A protein surface that mixes greasy side chains with charged ones poses a double problem: a partner must cover the first without stranding the second away from water. The site considered here, made largely of helices and strands, belongs to a DNA mismatch repair protein from unclassified Caudoviricetes, possibly one domain of it. The binder is a nanobody. All structures and binding effects described below are computed, and none is measured.

Target sequence: MDIRSKVFETVENAVNNDKRYNEYFIIVRGDGFYYVVGKDAITLRLILDLNSCKDMVSFASDKLDEILSKIIRNGFRVAIIPIK

Starting nanobody: QVQLQESGGGLVQAGGSLRLSCAASGYTFSIYLMGWYRQAPGKEREFVAAIFSSGILVYADSVKGRFTISRDNAKNTVYLQMNSLKPEDTAVYYCAALTLDEIWEYYWGQGTQVTVSS

Predicted complex (target, then binder):
């Protein structure tokens, strides 16, 4: 299963198992990278002023502080969950 | 498990100052950031300020220049110095910690009331 499918499935399973995730901006932790999908990816592209229309954003783990600070500053509460 | 205990809230006149403290205990080695959120009655909890383990500071625009977050690593304690307080700052202030465990979630304190009178 490719990484995109794993990330989407991880988020879908998390939301289905605990509806509190509907209140969070969800980041998926992989090996060396973090991933954001769906509506949260669209939001993140707007926050980062990116021109892509892709429904997944990835970033290296050394960028987490920078990117998370921008997400939090924009009023989002964050959950970070491991990829399955 | 991380437990958070806030203190320092109270009643203050507009233009005054308060200093909030939040002491963390338990498995504090996993804390990635600590910070403050606030909630006025009937409103959603909103971000105020945070300090990352790396030392990066983040503030909501509404408090920038008036509030200062700082940390005492020896005590696992975070402080929020609130200056030039306004009635709009009236809320329950919650300490929050985000950990580096398997699933990253906020741990919350019980809250401390801050009331700013005009």
């Amino acid at each position: 299963m490719d990484i995109r499918s794993k990330v989407f499935e991880t988020v879908e399973n998390a939301v289905n198992n605990d509806k509190r995730y509907n209140e969070y901006f969800i980041i998926v932790r992989g090996d060396g990278f973090y991933y954001v999908v769906g509506k949260d990816a669209i939001t993140l592209r707007l926050i980062l002023d990116l021109n892509s229309c892709k429904d997944m954003v990835s970033f290296a783990s050394d960028k987490l502080d920078e990117i998370l600070s921008k997400i939090i500053r924009n009023g989002f509460r964050v959950a970070i969950i491991p990829i399955k | 498990q991380v437990q958070l205990q806030e203190s320092g809230g109270g009643l203050v006149q507009a233009g005054g100052s308060l200093r909030l403290s939040c002491a963390a205990s338990g498995y504090t080695f996993s804390i990635y950031l600590m910070g403050w959120y606030r909630q006025a009655p009937g409103k959603e909890r909103e971000f105020v300020a945070a300090i990352f383990s790396s030392g990066i500071l983040v503030y909501a625009d509404s408090v920038k220049g008036r509030f200062t977050i700082s940390r005492d690593n020896a005590k696992n304690t975070v402080y929020l110095q609130m200056n030039s307080l306004k009635p709009e700052d009236t809320a329950v202030y919650y300490c929050a910690a985000l950990t580096l465990d398997e699933i990253w979630e906020y741990y919350w304190g019980q809250g401390t009331q801050v009331t700013v009178s005009s």

Residues are numbered sequentially along each chain, not by an antibody scheme. All mutations are in the nanobody, and each mutant is compared with the parent sequence, the best design up to that point.

## I56L and V58I

The CDR2 pair I56L and V58I is computed to be favorable. Position 56 still rests against target D65, while the longer I58 adds target I72 to its contacts with S69 and R73. Binder Y106 also gains a hydrogen bond to the target's V78 backbone. Better coverage of the helix may help, though the mutations cannot be credited separately. Both enter the parent sequence.

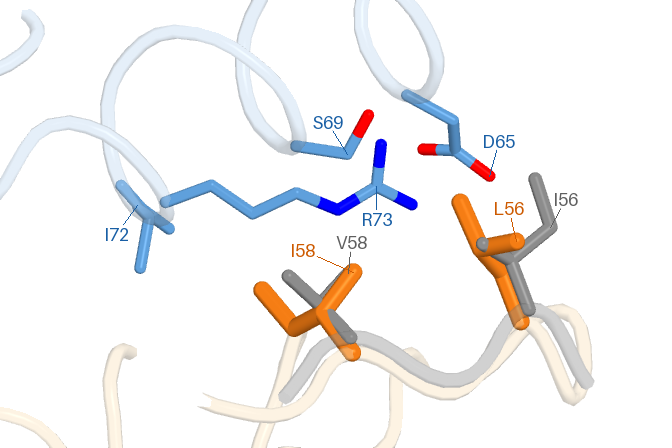
V58I and I56L beside target D65, S69, I72 and R73, with old side chains gray, new ones orange and target residues blue. These views use one predicted model apiece and draw its polar contacts as dashes; some don't hold up in repeat predictions, and the text doesn't count them.

## F52N

F52N, in CDR2, is predicted to be severely damaging. The phenylalanine lies across target D65, L68 and S69, whereas the mutant cannot be placed reliably. A small polar amide is probably a poor cover for this stretch of helix.

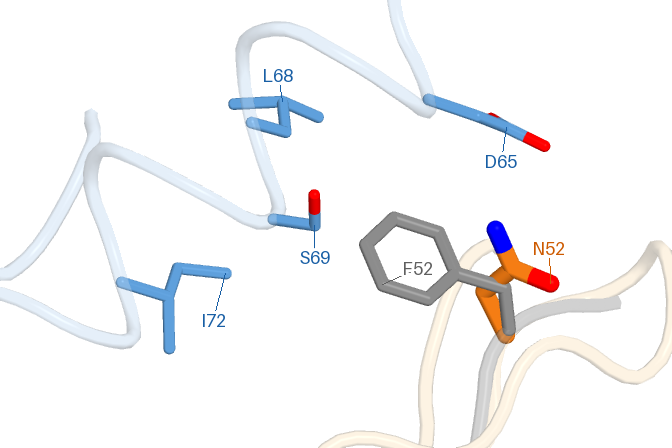
F52N laid onto the earlier pose, near target D65, L68, S69 and I72.

## I103F

I103F, in CDR3, scores far below the parent sequence. Neither side chain touches the target consistently. Binder Y106 loses its hydrogen bond to target V78, but the contacts do not explain so large a drop.

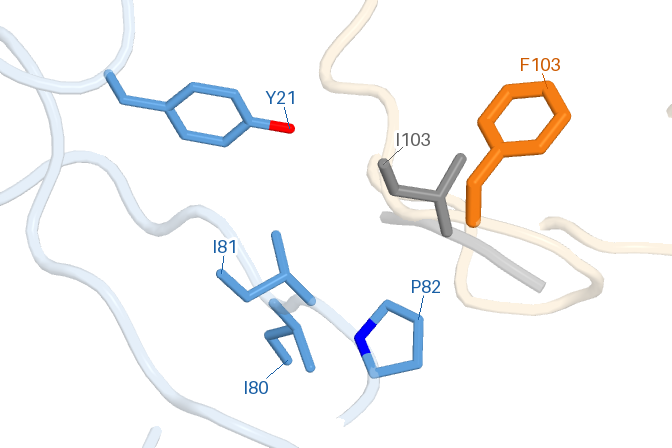
I103F with target Y21, I80, I81 and P82.

## L100F, E102Y, I103Y and Y106K

Together, L100F, E102Y, I103Y and Y106K are expected to reduce affinity sharply. In the parent sequence, L100 meets target I80 and Y106 holds target V78. The rewritten CDR3 has no dependable placement, and no single mutation can be blamed.

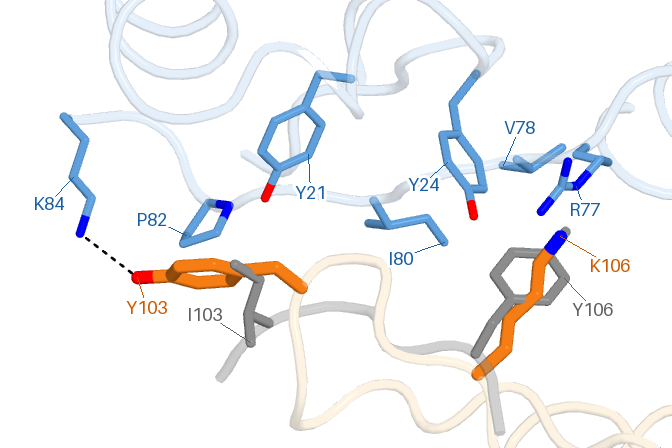
Y106K and I103Y among target Y21, Y24, R77, V78 and I80.

## L33F, F52A, D101K and Y106I

With L33F, F52A, D101K and Y106I, the nanobody is far less likely to bind, by the model. Its position becomes uncertain. Removing the rings that meet target L68 and V78 may contribute, as may placing a lysine near target R29.

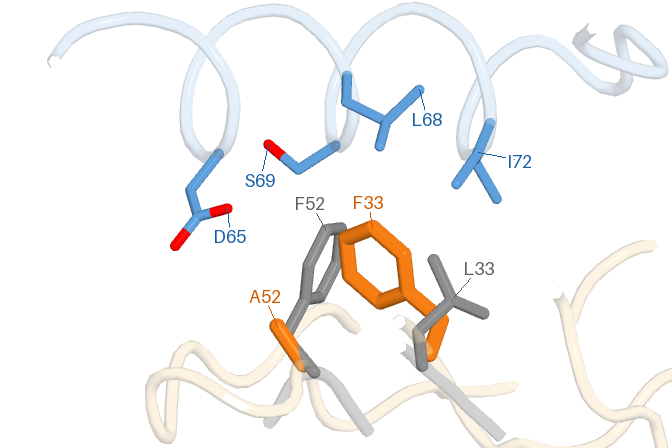
F52A and L33F beside target D65, L68, S69 and I72.

## Y32F

Y32F, in CDR1, is computed to be highly unfavorable. The tyrosine contacts target L64 and L68 and hydrogen-bonds to D65. Removing only its hydroxyl leaves no convincing complex, which suggests that the aspartate needs a polar partner here.

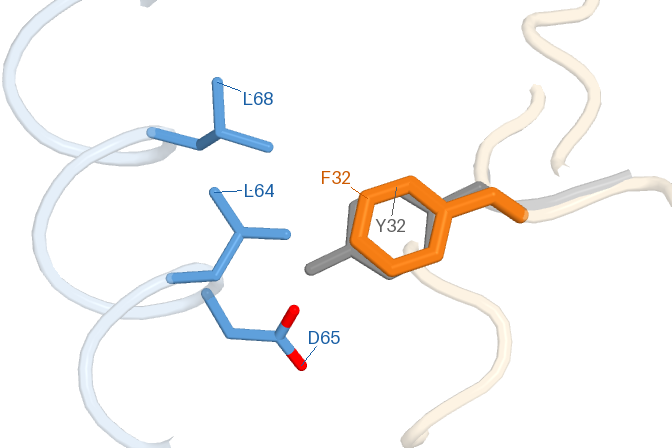
Y32F with target L64, D65 and L68.

## L33N, L57T, I58V and Y59F

The combination of L33N, L57T, I58V and Y59F scores far below the parent sequence, with no trustworthy binding geometry. Of the original residues, only I58 has substantial contact, with target S69, I72 and R73. Yet the starting design accommodates valine there, so the other mutations probably contribute.

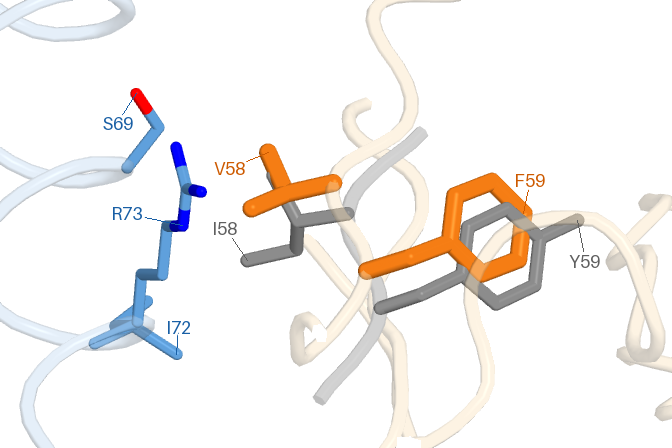
I58V and Y59F near target S69, I72 and R73.

## Y32L and L100M

Y32L with L100M is predicted to be damaging. L32 only grazes target L64, D65 and L68 and cannot hydrogen-bond to the aspartate, while M100 gives up steady contact with target I80. A new salt bridge from binder E105 to target R20 apparently does not compensate.

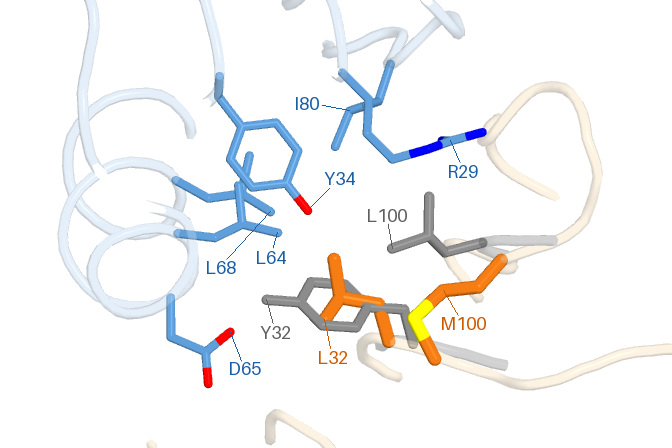
Y32L and L100M with target R29, L64, D65, L68 and I80.

## L33Y

L33Y, in CDR1, is expected to reduce affinity greatly. The leucine just brushes target I72, and the tyrosine mutant has no credible placement. So light a contact explains little, although the ring may be too bulky.

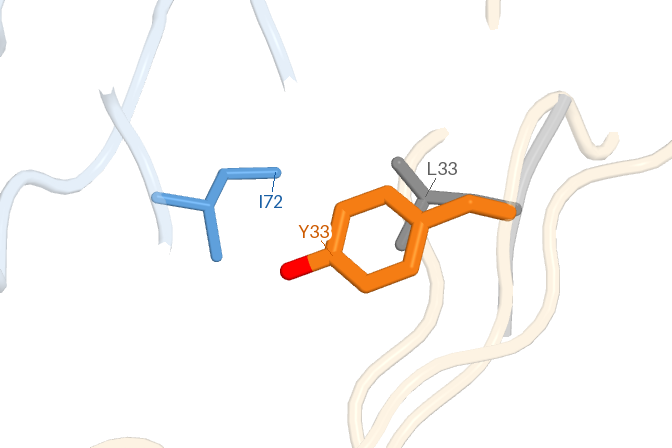
L33Y beside target I72.

## F52H

F52H makes binding much less likely, by the model, and leaves the arrangement unresolved. Histidine keeps a flat ring but is more polar than the phenylalanine lying on target D65, L68 and S69. As with asparagine, lost hydrophobic character is a plausible cause.

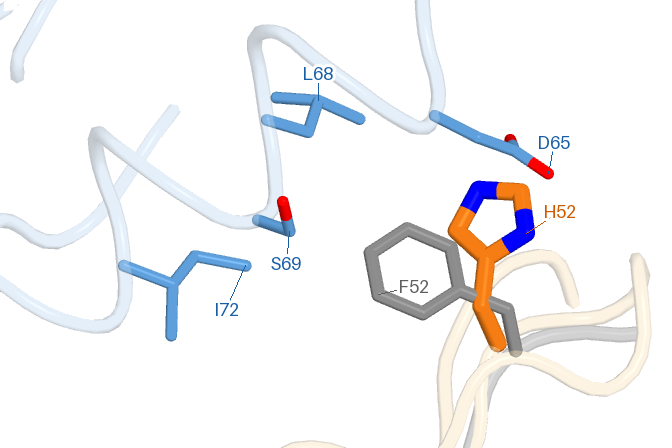
F52H laid onto the earlier pose, near target D65, L68, S69 and I72.

## L100M

L100M alone is predicted to be advantageous. The methionine loses leucine's steady contact with target I80, and binder Y106 loses its hydrogen bond, but binder E102 reaches target P82 and binder W104 exchanges target A79 for L64. The benefit may therefore come from CDR3 resettling. This result also implicates Y32L in the earlier double mutant's decline. M100 joins the parent sequence.

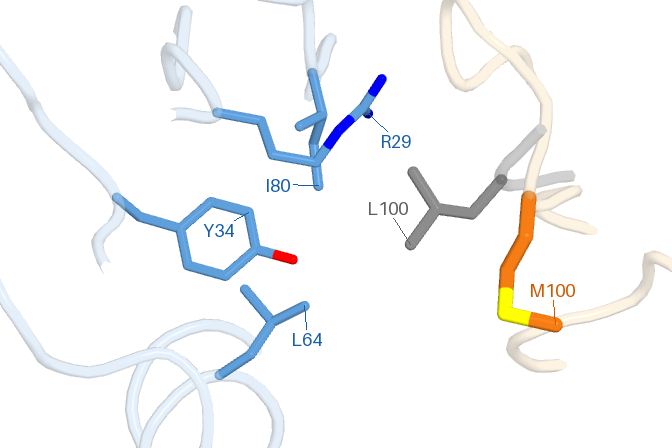
L100M with target R29, Y34, L64 and I80.

## I58V, E102D, I103R and W104Y

The set I58V, E102D, I103R and W104Y is computed to be strongly unfavorable, and no clear binding mode emerges. It alters the residues that meet the target's helix at S69 to R73 and the run from I80 to P82, so the cause cannot be narrowed down.

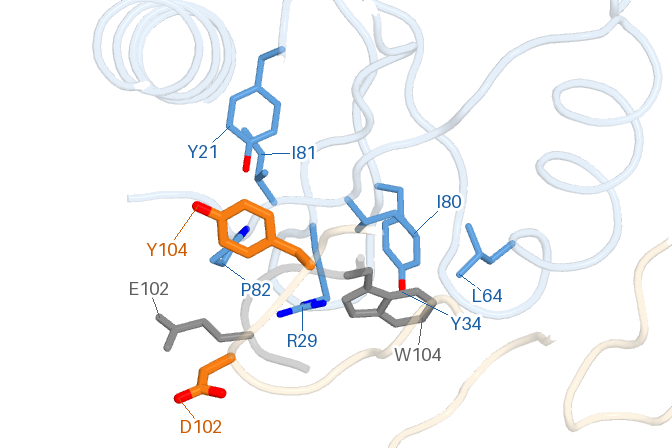
W104Y and E102D near target R29, L64, I80, I81 and P82.

## Y32K, F52L, L98F and Y106W

The mutant carrying Y32K, F52L, L98F and Y106W scores far above the parent sequence. K32 replaces tyrosine's hydrogen bonding to target D65 with a salt bridge and still touches L68. L52 stays nonpolar but contacts only D65.

In CDR3, F98 extends from target V78 to I80. W106 lies against target Y24, I72 and R77 and hydrogen-bonds to the V78 backbone, while binder M100 now meets target L64 and I80. Charge pairing and broader hydrophobic coverage plausibly act together, though no mutation is isolated. All four are carried forward.

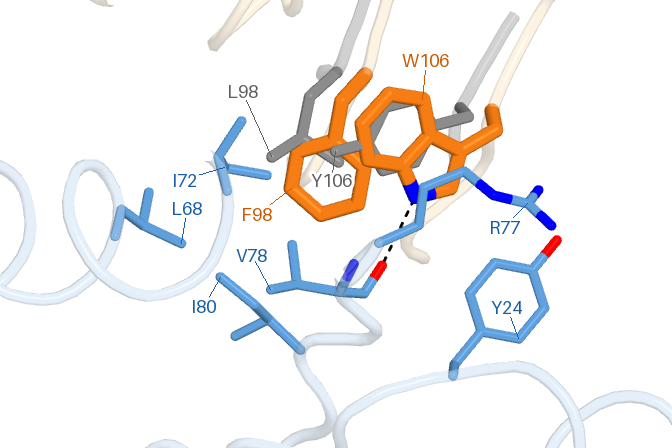
Y106W and L98F among target Y24, L68, I72, R77, V78 and I80.

## W104I and E105Q

W104I with E105Q is expected to reduce affinity. The tryptophan spans target R20, Y21, Y24, A79 and I80 and hydrogen-bonds to Y21, whereas isoleucine makes no lasting contact. Q105 trades the salt bridge with target R20 for a hydrogen bond to the I80 backbone. Either loss could matter.

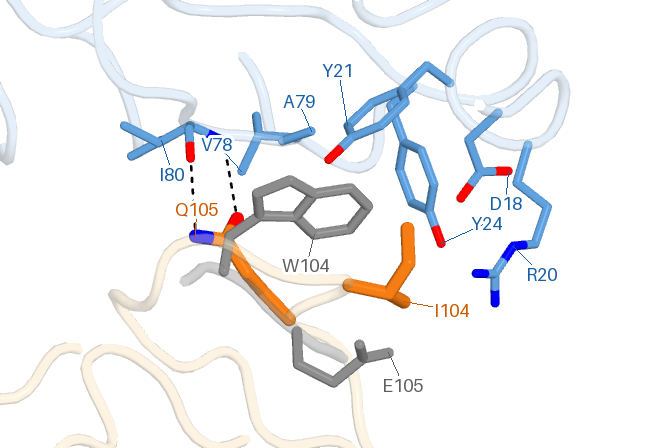
W104I and E105Q near target R20, Y21, Y24 and I80, with the old binder laid onto the new pose.

## F98M

For F98M, the prediction is severe damage. Phenylalanine covers target V78 and I80, but methionine only skims L68 and V78. Binder W104 also loses target R20, and binder W106 loses I72, suggesting that the ring both covers the strand and supports neighboring residues.

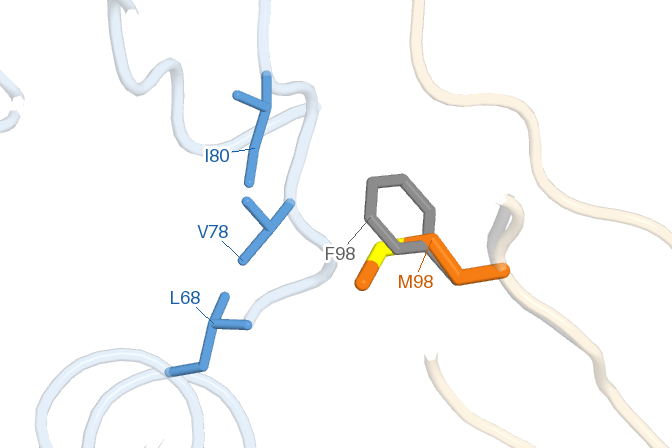
F98M with target L68, V78 and I80.

## L33I and F98L

L33I and F98L together score far below the parent sequence. Contact with target I72 fades at position 33, and L98 scarcely reaches target V78. Both binder tryptophans, W104 and W106, lose the same contacts as with F98M, which points toward the missing ring, although L33I may add to the cost.

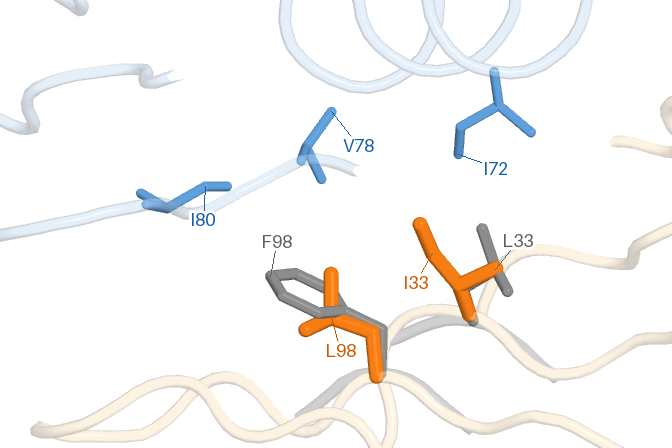
F98L and L33I beside target I72, V78 and I80.

## K32R, L52F, I58W and F98W

The model makes binding far less likely with K32R, L52F, I58W and F98W. R32 keeps the salt bridge to target D65, F52 regains L68 and S69, and W58 still meets S69 and R73. However, the nanobody shifts: W98 contacts target I72 instead of V78 and I80, and binder L33 and F47 lose I72. The combined bulk may be too much.

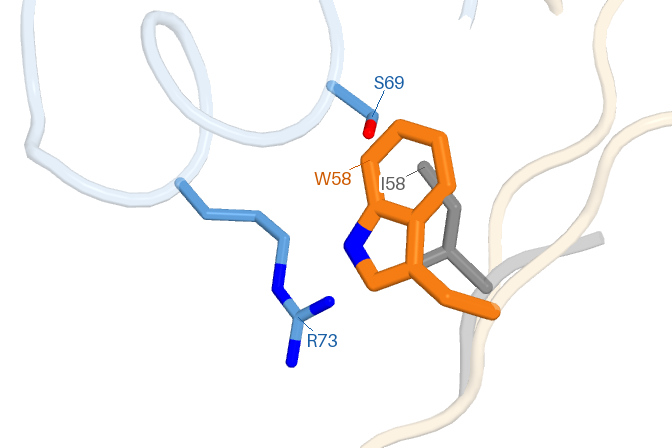
I58W near target S69 and R73, with the old binder laid onto the new pose.

## M100L and W104F

M100L with W104F is predicted to be tolerated, with essentially no change. L100 keeps target I80 but loses L64. F104 retains target Y21, Y24, A79 and I80 and adds I81, while giving up R20 and the hydrogen bond to Y21. Binder D61 also loses its salt bridge to target R73. An aromatic face seems sufficient at 104, though the mutations could offset each other. The parent sequence stays.

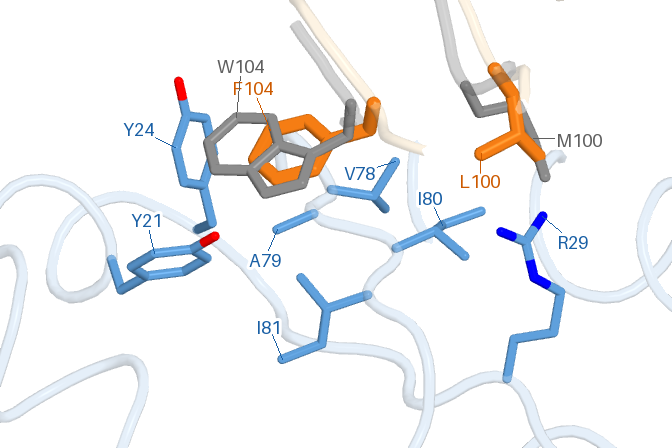
W104F and M100L among target Y21, Y24, A79, I80 and I81.

## S54M and W106L

S54M with W106L is computed to be very unfavorable, leaving the complex poorly defined. Methionine lacks the hydroxyl that bonds to target D65, and leucine lacks the broad ring that meets target Y24, I72 and R77. Either could be responsible.

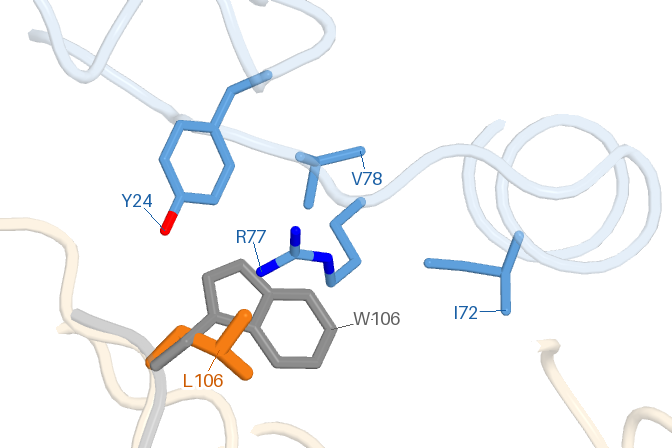
W106L laid onto the earlier pose, near target Y24, I72, R77 and V78.

## What the site asks of a binder

The best design carries Y32K, F52L, I56L, V58I, L98F, L100M and Y106W. It scores far above the starting nanobody, and its interface is predicted with confidence.

Final nanobody: QVQLQESGGGLVQAGGSLRLSCAASGYTFSIKLMGWYRQAPGKEREFVAAILSSGLLIYADSVKGRFTISRDNAKNTVYLQMNSLKPEDTAVYYCAAFTMDEIWEWYWGQGTQVTVSS

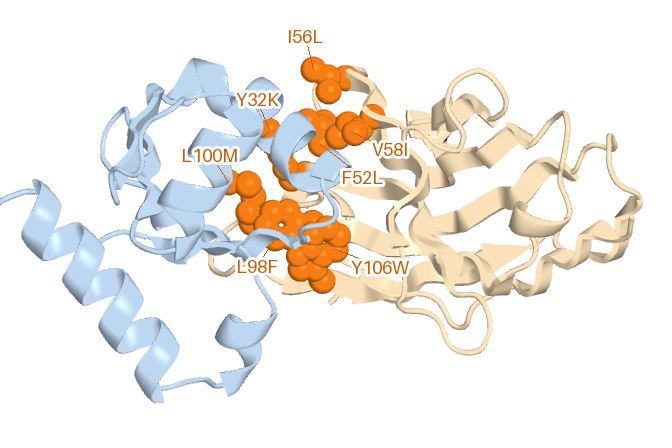
The whole final complex, with the target pale blue, the binder pale orange and side chains that differ from the start as orange spheres.

Along the target's helix, the predictions favor polar partners for D65, supplied by binder K32 and S54, beside nonpolar residues at binder positions 33, 52 and 58. Framework F47 covers target I72 and R73. Binder D61 and E105 pair with target R73 and R20, though neither salt bridge is shown to be essential.

Across the target's strand, the predictions favor aromatic CDR3 side chains: phenylalanine at 98 over V78 and I80, tryptophan or phenylalanine at 104 against Y21 and Y24, and tryptophan at 106 beside I72 and R77. Methionine suits binder position 100, although its advantage over leucine depends on context.

They disfavor a purely nonpolar residue at binder position 32, a polar one at 52, a large ring at 33, phenylalanine at 103 and loss of the ring at 98. Aliphatic replacements at 104 and 106 also fare poorly, though each appears only alongside other mutations.